# Designing an antibody Fv against a GatB/YqeY domain protein

The target was a GatB/YqeY domain-containing protein from a Caldilineaceae bacterium.

Target sequence: MSIIILRERMSQDLRTAMKHRDKVAVSLLRTLMATLDNAEAVAVDHANLPKVPTTERYEVARKELTPDEIQQLLERELADRQCTRNEYVALGLTEEVTRLETEIELIAAYL

Starting Fv, with heavy (HC) and light (LC) chains each numbered sequentially: VH: QVQLQQSGTELKKPGASVKISCKATGYTFTDYIMEWIKQRPGHGLEWIGEIDPEDGSTNYNENFKGKATFTANTSSNTVYMQLSSLTSEDSAVYYCARLDYWMTYDYWGQGTLVTVSA VL: DIVMTQSQKFMSTSVGDRVSVTCKASQNVDNFLAWYQEKPGQSPKTLIYSASSRASGVPDRFTGSASGTDFTLTITNVQSEDLAEYFCQQLYSLPETFGGGTKLEIK

A model of the two together, with the target as the first chain:
Amino acid sequence: MSIIILRERMSQDLRTAMKHRDKVAVSLLRTLMATLDNAEAVAVDHANLPKVPTTERYEVARKELTPDEIQQLLERELADRQCTRNEYVALGLTEEVTRLETEIELIAAYL
Amino acid sequence: QVQLQQSGTELKKPGASVKISCKATGYTFTDYIMEWIKQRPGHGLEWIGEIDPEDGSTNYNENFKGKATFTANTSSNTVYMQLSSLTSEDSAVYYCARLDYWMTYDYWGQGTLVTVSA
Amino acid sequence: DIVMTQSQKFMSTSVGDRVSVTCKASQNVDNFLAWYQEKPGQSPKTLIYSASSRASGVPDRFTGSASGTDFTLTITNVQSEDLAEYFCQQLYSLPETFGGGTKLEIK
């Protein structure tokens, strides 16, 4: 799945979650979208920004994620939550386990 | 750039009705719920309700059912609130505000003053 | 309905001081809590969302924090332009409800 298609799906899913006031989904999707933004970002050199915008874009070059890189990123996010869930099961944190299981299902839906 | 532009000041007599507009620019109008808020001096802020411009669905605060009615026009990117059977208790500033995906109001209209006097 | 209580209606402070505006929810609202600033003659402005996150363009001297159902807006190094009324709001469940407001005066 291309990064463009994934971002559009996540944006639609976020809008749906917001309209249903699905707090867990809203929080997760915002985190995932920020994680994708960070993975594509390169350093921005603010000292060299022009003082007057022109028709040219002054965006910093971005690393475009490949479908394999997207899958690895989402699998890492999934694995981190599975690990935390197992820790919380051991601690008896039932509400937190339920939240994490919901998050795990949501991430898996993009894989 | 997101902007919410409300209609101007209204002076009304008791028993009349008023229709306040909130025109949205700078974003996809149907993607966000629009909220309506009442501010009366000494009474703080009160949530009136909300409308989803995508399908016209609404949620009203029970205190405003029968008082307020929301509509949306997707051709003009405008939401409306009609207040019926006006009384002096309806004298207030009314705001529209956009509900964002962080469950907060990220943009507010400038407010519309409604004054109800005999 | 979730009742949001701001027990202090008025506060007075001086430039450079630290002040805390408090807000208590009658039940759990998780982090679906916002703080608004309303300066005289202006519409409300969002300061804090998700209980502790600063909205874009808000100075870092504004800080939101939470402990259970107790929420605090802390203003450090108070400036004269901080003369305003401050409102909390829960967005956890409908109807969305606001605190009664706290008017901050700068002497």

Every structure and binding outcome here was computed, with no affinity measurement behind it.

## Around target Arg21 and Arg30

In round 1, replacing LC Leu91 with Val and LC Glu96 with Lys left the predicted hold on the target far looser than in the starting design. Both sit in the third LC loop, where Leu91 had grazed target Arg21 and Glu96 had formed a salt bridge with it. The variant could not be placed reliably. Facing an arginine with lysine was the likely problem, though the replacements were not separated, and the starting design remained the incumbent.

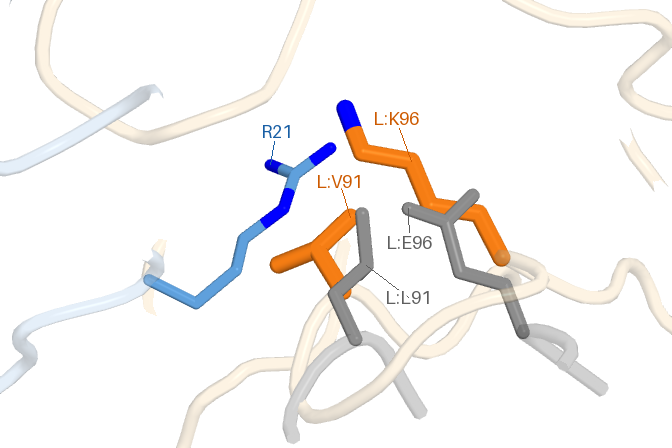
LC Glu96 to Lys and LC Leu91 to Val near target Arg21, with old side chains gray, new ones orange and target residues blue. Throughout, dashed lines are the polar contacts of just the one model drawn; the text counts only contacts that most of the models share.

With HC Tyr101 to Phe and HC Trp102 to Glu included, the binder of round 2 was predicted to outbind the incumbent. In the third HC loop, Tyr101 had rested against target Leu14, while Phe reached Met18 as well. Trp102 had lain against target Arg30, and Glu formed a salt bridge there. A greasier ring and a complementary charge could each have helped. Both were carried forward.

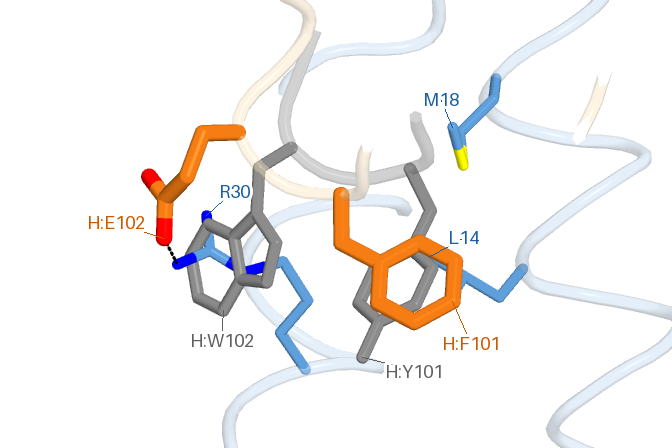
HC Tyr101 to Phe and HC Trp102 to Glu, with target Leu14, Met18 and Arg30.

When round 3 took HC Glu35 to Tyr and HC Glu102 to Leu, the complex was expected to form less readily. Glu35 had been at the fringe of target Arg21, and Glu102 had paired with Arg30. No dependable structure emerged, but removing acids from beside these arginines plausibly cost attraction. Neither replacement was kept.

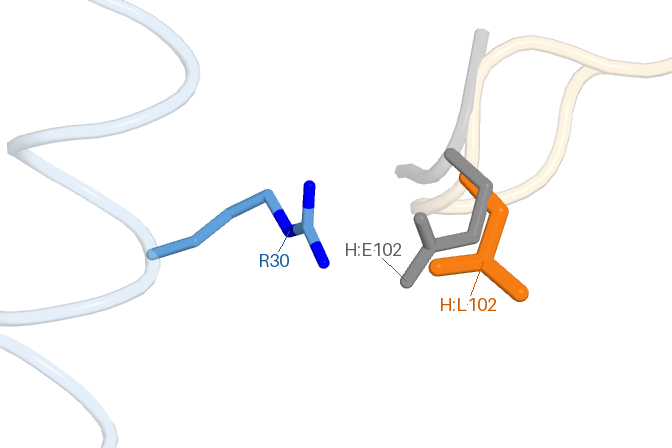
HC Glu102 to Leu near target Arg30, with the variant laid onto the earlier pose.

In round 4, HC Met103 to Val with LC Glu96 to Tyr appeared to impair modelled binding. Met103 had spanned target Met18 and Arg21, whereas the shorter Val reached only Met18. Tyr96 offered Arg21 a hydrogen bond in place of a salt bridge, and the bridge from HC Glu102 to target Arg30 also disappeared. Lost reach and lost charge pairing may both have mattered, and the incumbent stayed.

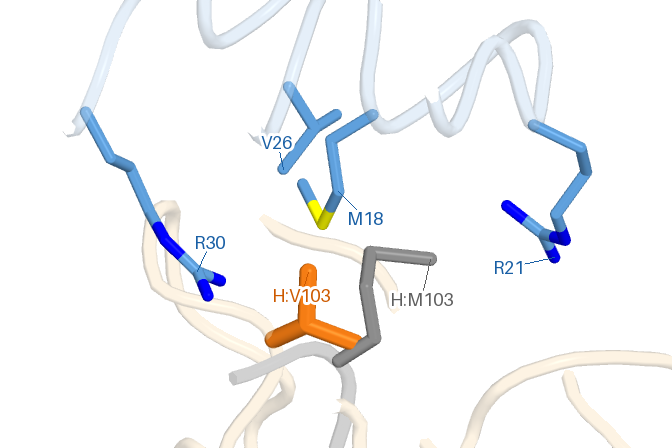
HC Met103 to Val, with target Met18, Arg21, Val26 and Arg30.

## Along the target surface from Leu14 to Lys23

In the round 5 variant, HC Glu54 to Phe with LC Phe32 to Leu, the predicted bond with the target was far stronger than in the incumbent. Glu54, in the second HC loop, had by then only brushed target Arg15. Phe settled against it, as aromatic rings often do with arginine. Leu32, in the first LC loop, kept its predecessor's contact with target Lys23, although LC Tyr92 lost both its packing and its backbone hydrogen bond there. The new Arg15 contact was a plausible source of the gain, but neither replacement was tested alone. This became the incumbent.

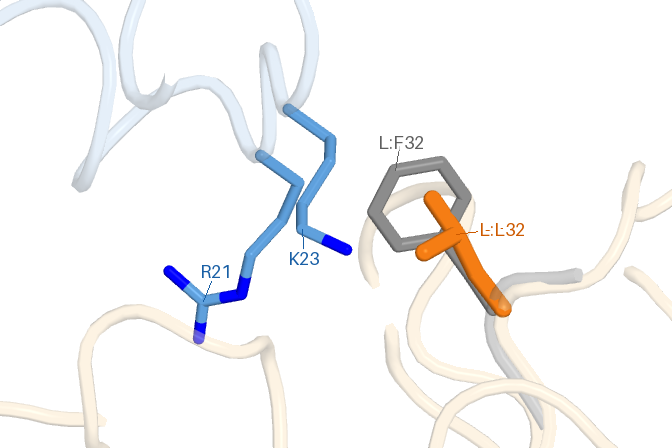
LC Phe32 to Leu beside target Arg21 and Lys23, with the old binder laid onto the new pose.

Judged against that incumbent, HC Phe101 to Ile in round 6 conferred greatly diminished predicted binding. The ring had been nestled among target Leu14, Met18, Val26 and Arg30, and Ile retained only Arg30. A new hydrogen bond from HC Asn59 to the backbone of target Lys19 did not make up the difference. This lone replacement suggested that the patch needed a ring's breadth as well as hydrophobicity, and Phe stayed.

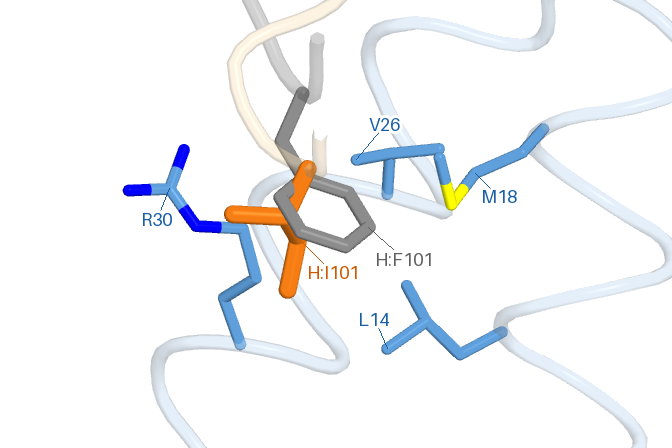
HC Phe101 to Ile, with target Leu14, Met18, Val26 and Arg30.

Round 7, HC Leu99 to Arg with HC Phe101 to Leu, left the computed grip much looser. Leu99, in the third HC loop, had lain against target Met18 and Arg21. Arg instead brought a positive charge close to Arg21, while Leu101 touched only Met18. HC Ile33 and Met103 both lost Met18, although the Asn59 hydrogen bond appeared again. Repulsion and poorer packing probably combined, and the pair was dropped.

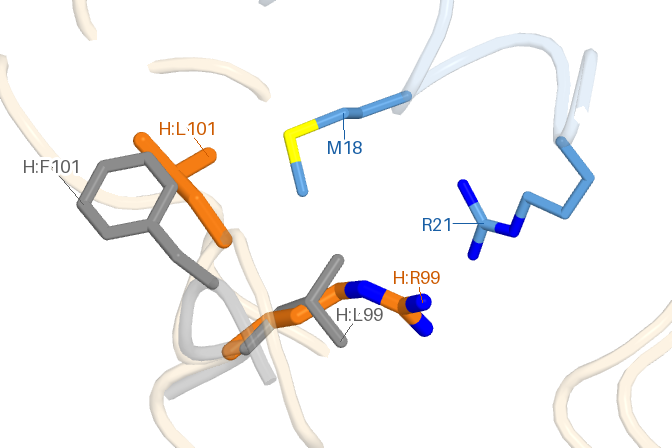
HC Phe101 to Leu and HC Leu99 to Arg near target Met18 and Arg21, with the old binder laid onto the new pose.

Carrying HC Asp31 to Thr and HC Asp52 to Ser, the round 8 binder was predicted to underperform the incumbent badly. Neither Asp nor Thr at position 31 made a lasting target contact. Asp52, in the second HC loop, had formed salt bridges with target Arg15 and Lys19, which the neutral Ser scarcely reached. That pointed to position 52 as the likelier cause, and both aspartates stayed.

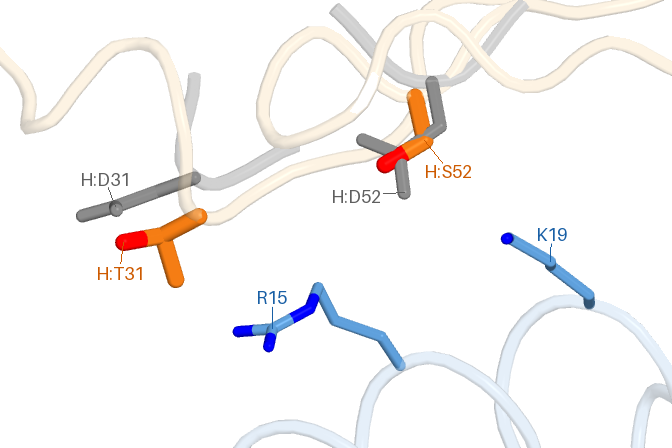
HC Asp52 to Ser and HC Asp31 to Thr, with target Arg15 and Lys19.

## Around target Met18 and Lys19

When the binder underwent HC Ile33 to Leu in round 9, its complex was predicted to form more readily. Both side chains, in the first HC loop, lay against target Met18 and Lys19, while elsewhere LC Glu96 gained packing against target Arg21. Leucine branches farther from the backbone and may have let the surfaces settle together, though the contacts explained little. Leu33 joined the incumbent.

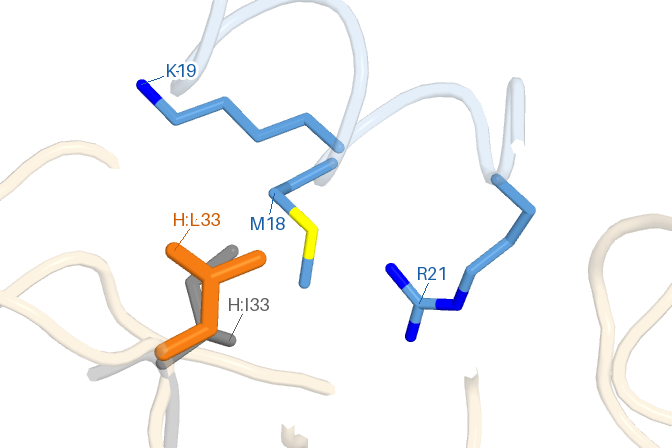
HC Ile33 to Leu, with target Met18, Lys19 and Arg21.

In round 10, HC Leu33 to Val with LC Leu94 to Glu appeared to impair predicted binding severely. Leu33 had covered target Met18 and Lys19, and Leu94 had leaned on Arg21. The variant's position was too uncertain to read contacts from. Val may have been too short, or another acid near Arg21 may not have repaid the lost nonpolar contact. Both leucines were retained.

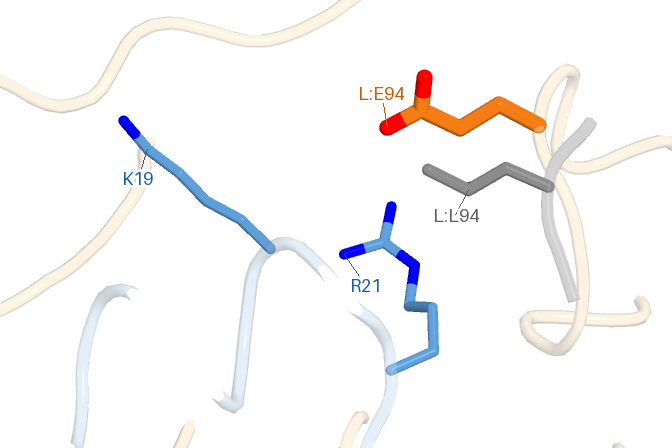
LC Leu94 to Glu, with target Lys19 and Arg21.

In the round 11 variant, HC Phe54 to Gln with HC Phe101 to Pro, the modelled association was far weaker than in the incumbent. Gln still lay against target Arg15, but without an aromatic face. Pro kept target Met18 and Arg30 while giving up Leu14 and Val26, and probably constrained the loop too. HC Glu102 regained its salt bridge to Arg30, yet the variant was discarded.

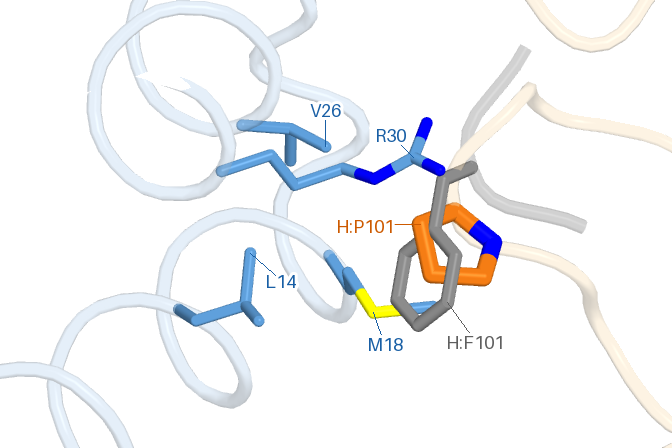
HC Phe101 to Pro, with target Leu14, Met18, Val26 and Arg30.

Set against the incumbent, HC Ser57 to Val with HC Leu99 to Pro in round 12 gave sharply diminished predicted binding. Ser57 had hydrogen-bonded to target Lys19, which a valine side chain cannot do. Proline might have bent the loop that held Leu99 against target Met18 and Arg21. With no trustworthy model of the complex, these remained inferences, and the incumbent stood.

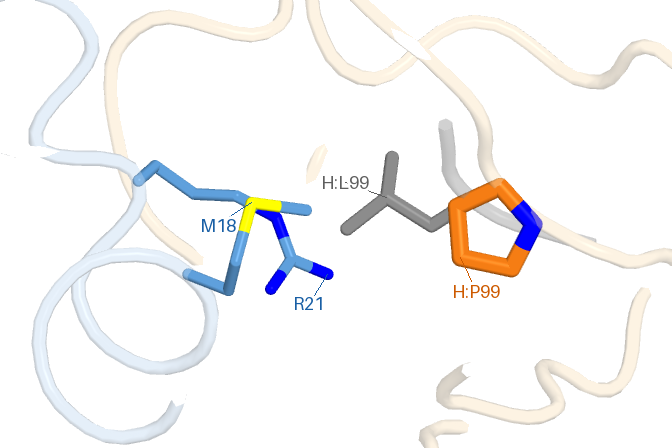
HC Leu99 to Pro near target Met18 and Arg21, with the variant laid onto the earlier pose.

Round 13, HC Leu33 to Asp with HC Leu99 to Gly, left the expected hold far looser. Both leucines had bordered target Met18, and again no clear binding arrangement was found. Asp would have put a charge beside that methionine, and Gly would have removed a side chain altogether, so lost hydrophobic cover was a reasonable reading. Neither went forward.

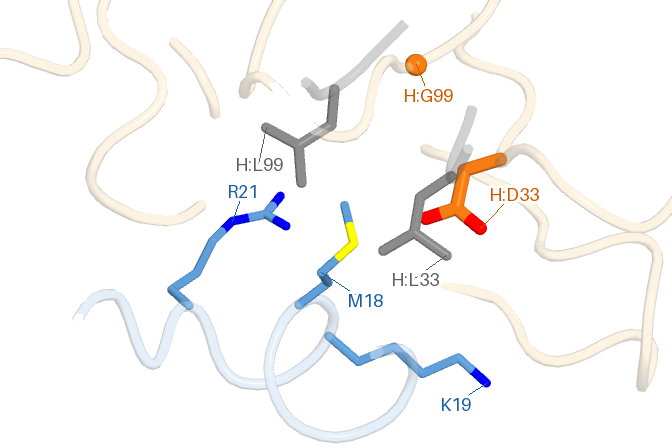
HC Leu33 to Asp and HC Leu99 to Gly, with target Met18, Lys19 and Arg21.

## Target Arg15, Arg21 and the patch beside Val26

With HC Phe54 to Tyr and HC Leu99 to Val, the round 14 binder was predicted to fall far short of the incumbent. Tyr preserved the contact with target Arg15, but Val lost Arg21 and only skimmed Met18. Nearby, HC Phe101 lost target Val26, and HC Glu102 and Met103 both let go of Lys23. Shortening position 99 may have unsettled the whole loop, although a cost from Tyr could not be excluded. The pair was set aside.

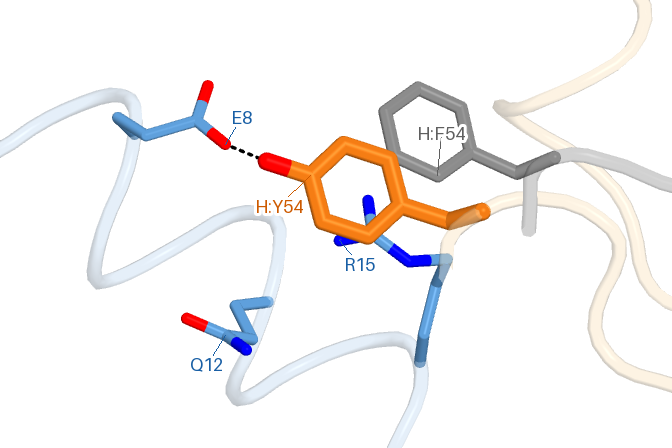
HC Phe54 to Tyr, with target Glu8, Gln12 and Arg15.

After HC Phe54 to Leu and HC Phe101 to Val in round 15, the complex was expected to form much less readily. Leu still met target Arg15, while Val held Met18 and Arg30 but missed Leu14 and Val26. HC Glu102 switched its salt bridge from target Lys23 to Arg30, HC Leu99 lost Arg21, and HC Met103 lost Met18. A small residue at 101 again seemed to underfill the patch, and both rings stayed.

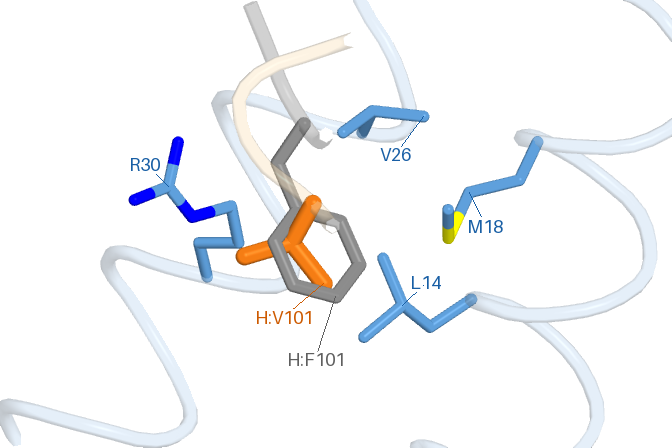
HC Phe101 to Val, with target Leu14, Met18, Val26 and Arg30.

In round 16, LC Glu96 to Arg appeared to damage computed binding heavily. Glu96 had both lain against target Arg21 and formed a salt bridge with it, and the variant could not be positioned with any certainty. Made alone, this charge reversal supported the reading of round 1 that the site favored an acid over a base. Glu was kept.

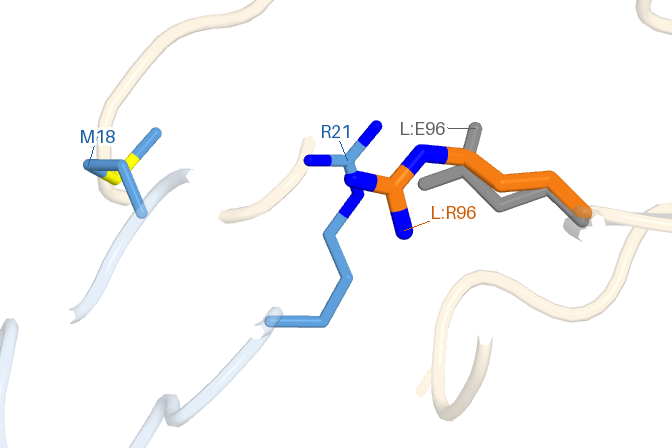
LC Glu96 to Arg near target Met18 and Arg21, with the variant laid onto the earlier pose.

In the round 17 variant, HC Phe101 to Tyr, predicted binding was weaker than in the incumbent. Tyr touched target Leu14, Met18, Val26 and Arg30 just as Phe had, though LC Glu96 lost its packing against Arg21. The ring's own contacts did not explain the drop, but its hydroxyl may have been awkward in a largely nonpolar site. Phe remained.

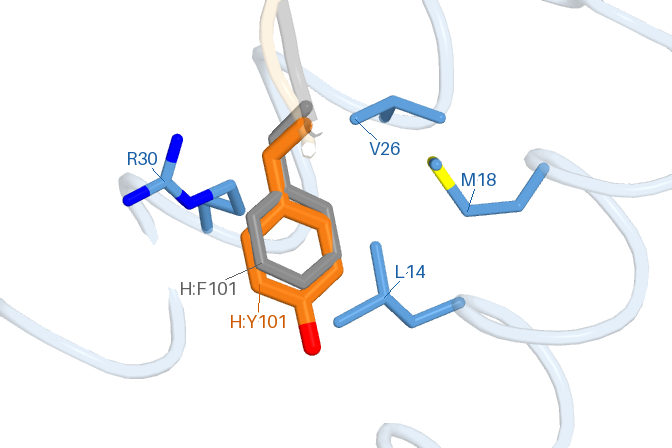
HC Phe101 to Tyr, with target Leu14, Met18, Val26 and Arg30.

## The whole interface

The best design was the one from round 9, carrying HC Ile33 to Leu, Glu54 to Phe, Tyr101 to Phe and Trp102 to Glu, plus LC Phe32 to Leu. It was predicted to bind far better than the start, with a confidently modelled interface.

Final sequence: VH: QVQLQQSGTELKKPGASVKISCKATGYTFTDYLMEWIKQRPGHGLEWIGEIDPFDGSTNYNENFKGKATFTANTSSNTVYMQLSSLTSEDSAVYYCARLDFEMTYDYWGQGTLVTVSA VL: DIVMTQSQKFMSTSVGDRVSVTCKASQNVDNLLAWYQEKPGQSPKTLIYSASSRASGVPDRFTGSASGTDFTLTITNVQSEDLAEYFCQQLYSLPETFGGGTKLEIK

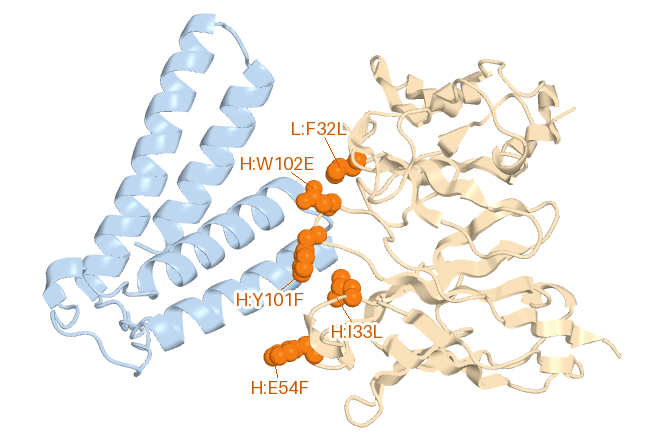
The final complex, with the target pale blue, the binder pale orange and side chains that differ from the start as orange spheres.

The predictions favored a hydrophobic center ringed by acids. HC position 101 did best with Phe, spanning target Leu14, Met18, Val26 and Arg30. HC Leu33, Leu99 and Met103 enclosed Met18, while HC Phe54 covered target Arg15, LC Leu32 met Lys23 and LC Leu94 met Arg21.

Around that center, HC Glu35, HC Glu50 and LC Glu96 paired with target Arg21. HC Asp52 and Asp55 paired with target Lys19, helped by a hydrogen bond from HC Ser57, and HC Glu102 ended up paired with target Lys23. Much of this support came from paired replacements, and HC Glu50 and Asp55 were never varied.

The predictions argued against positive charge near target Arg21, against removing the acids that faced its basic side chains, and against shortening the hydrophobic residues around Met18. At HC 101 they disfavored trading the ring for a smaller side chain or, less severely, adding a hydroxyl to it.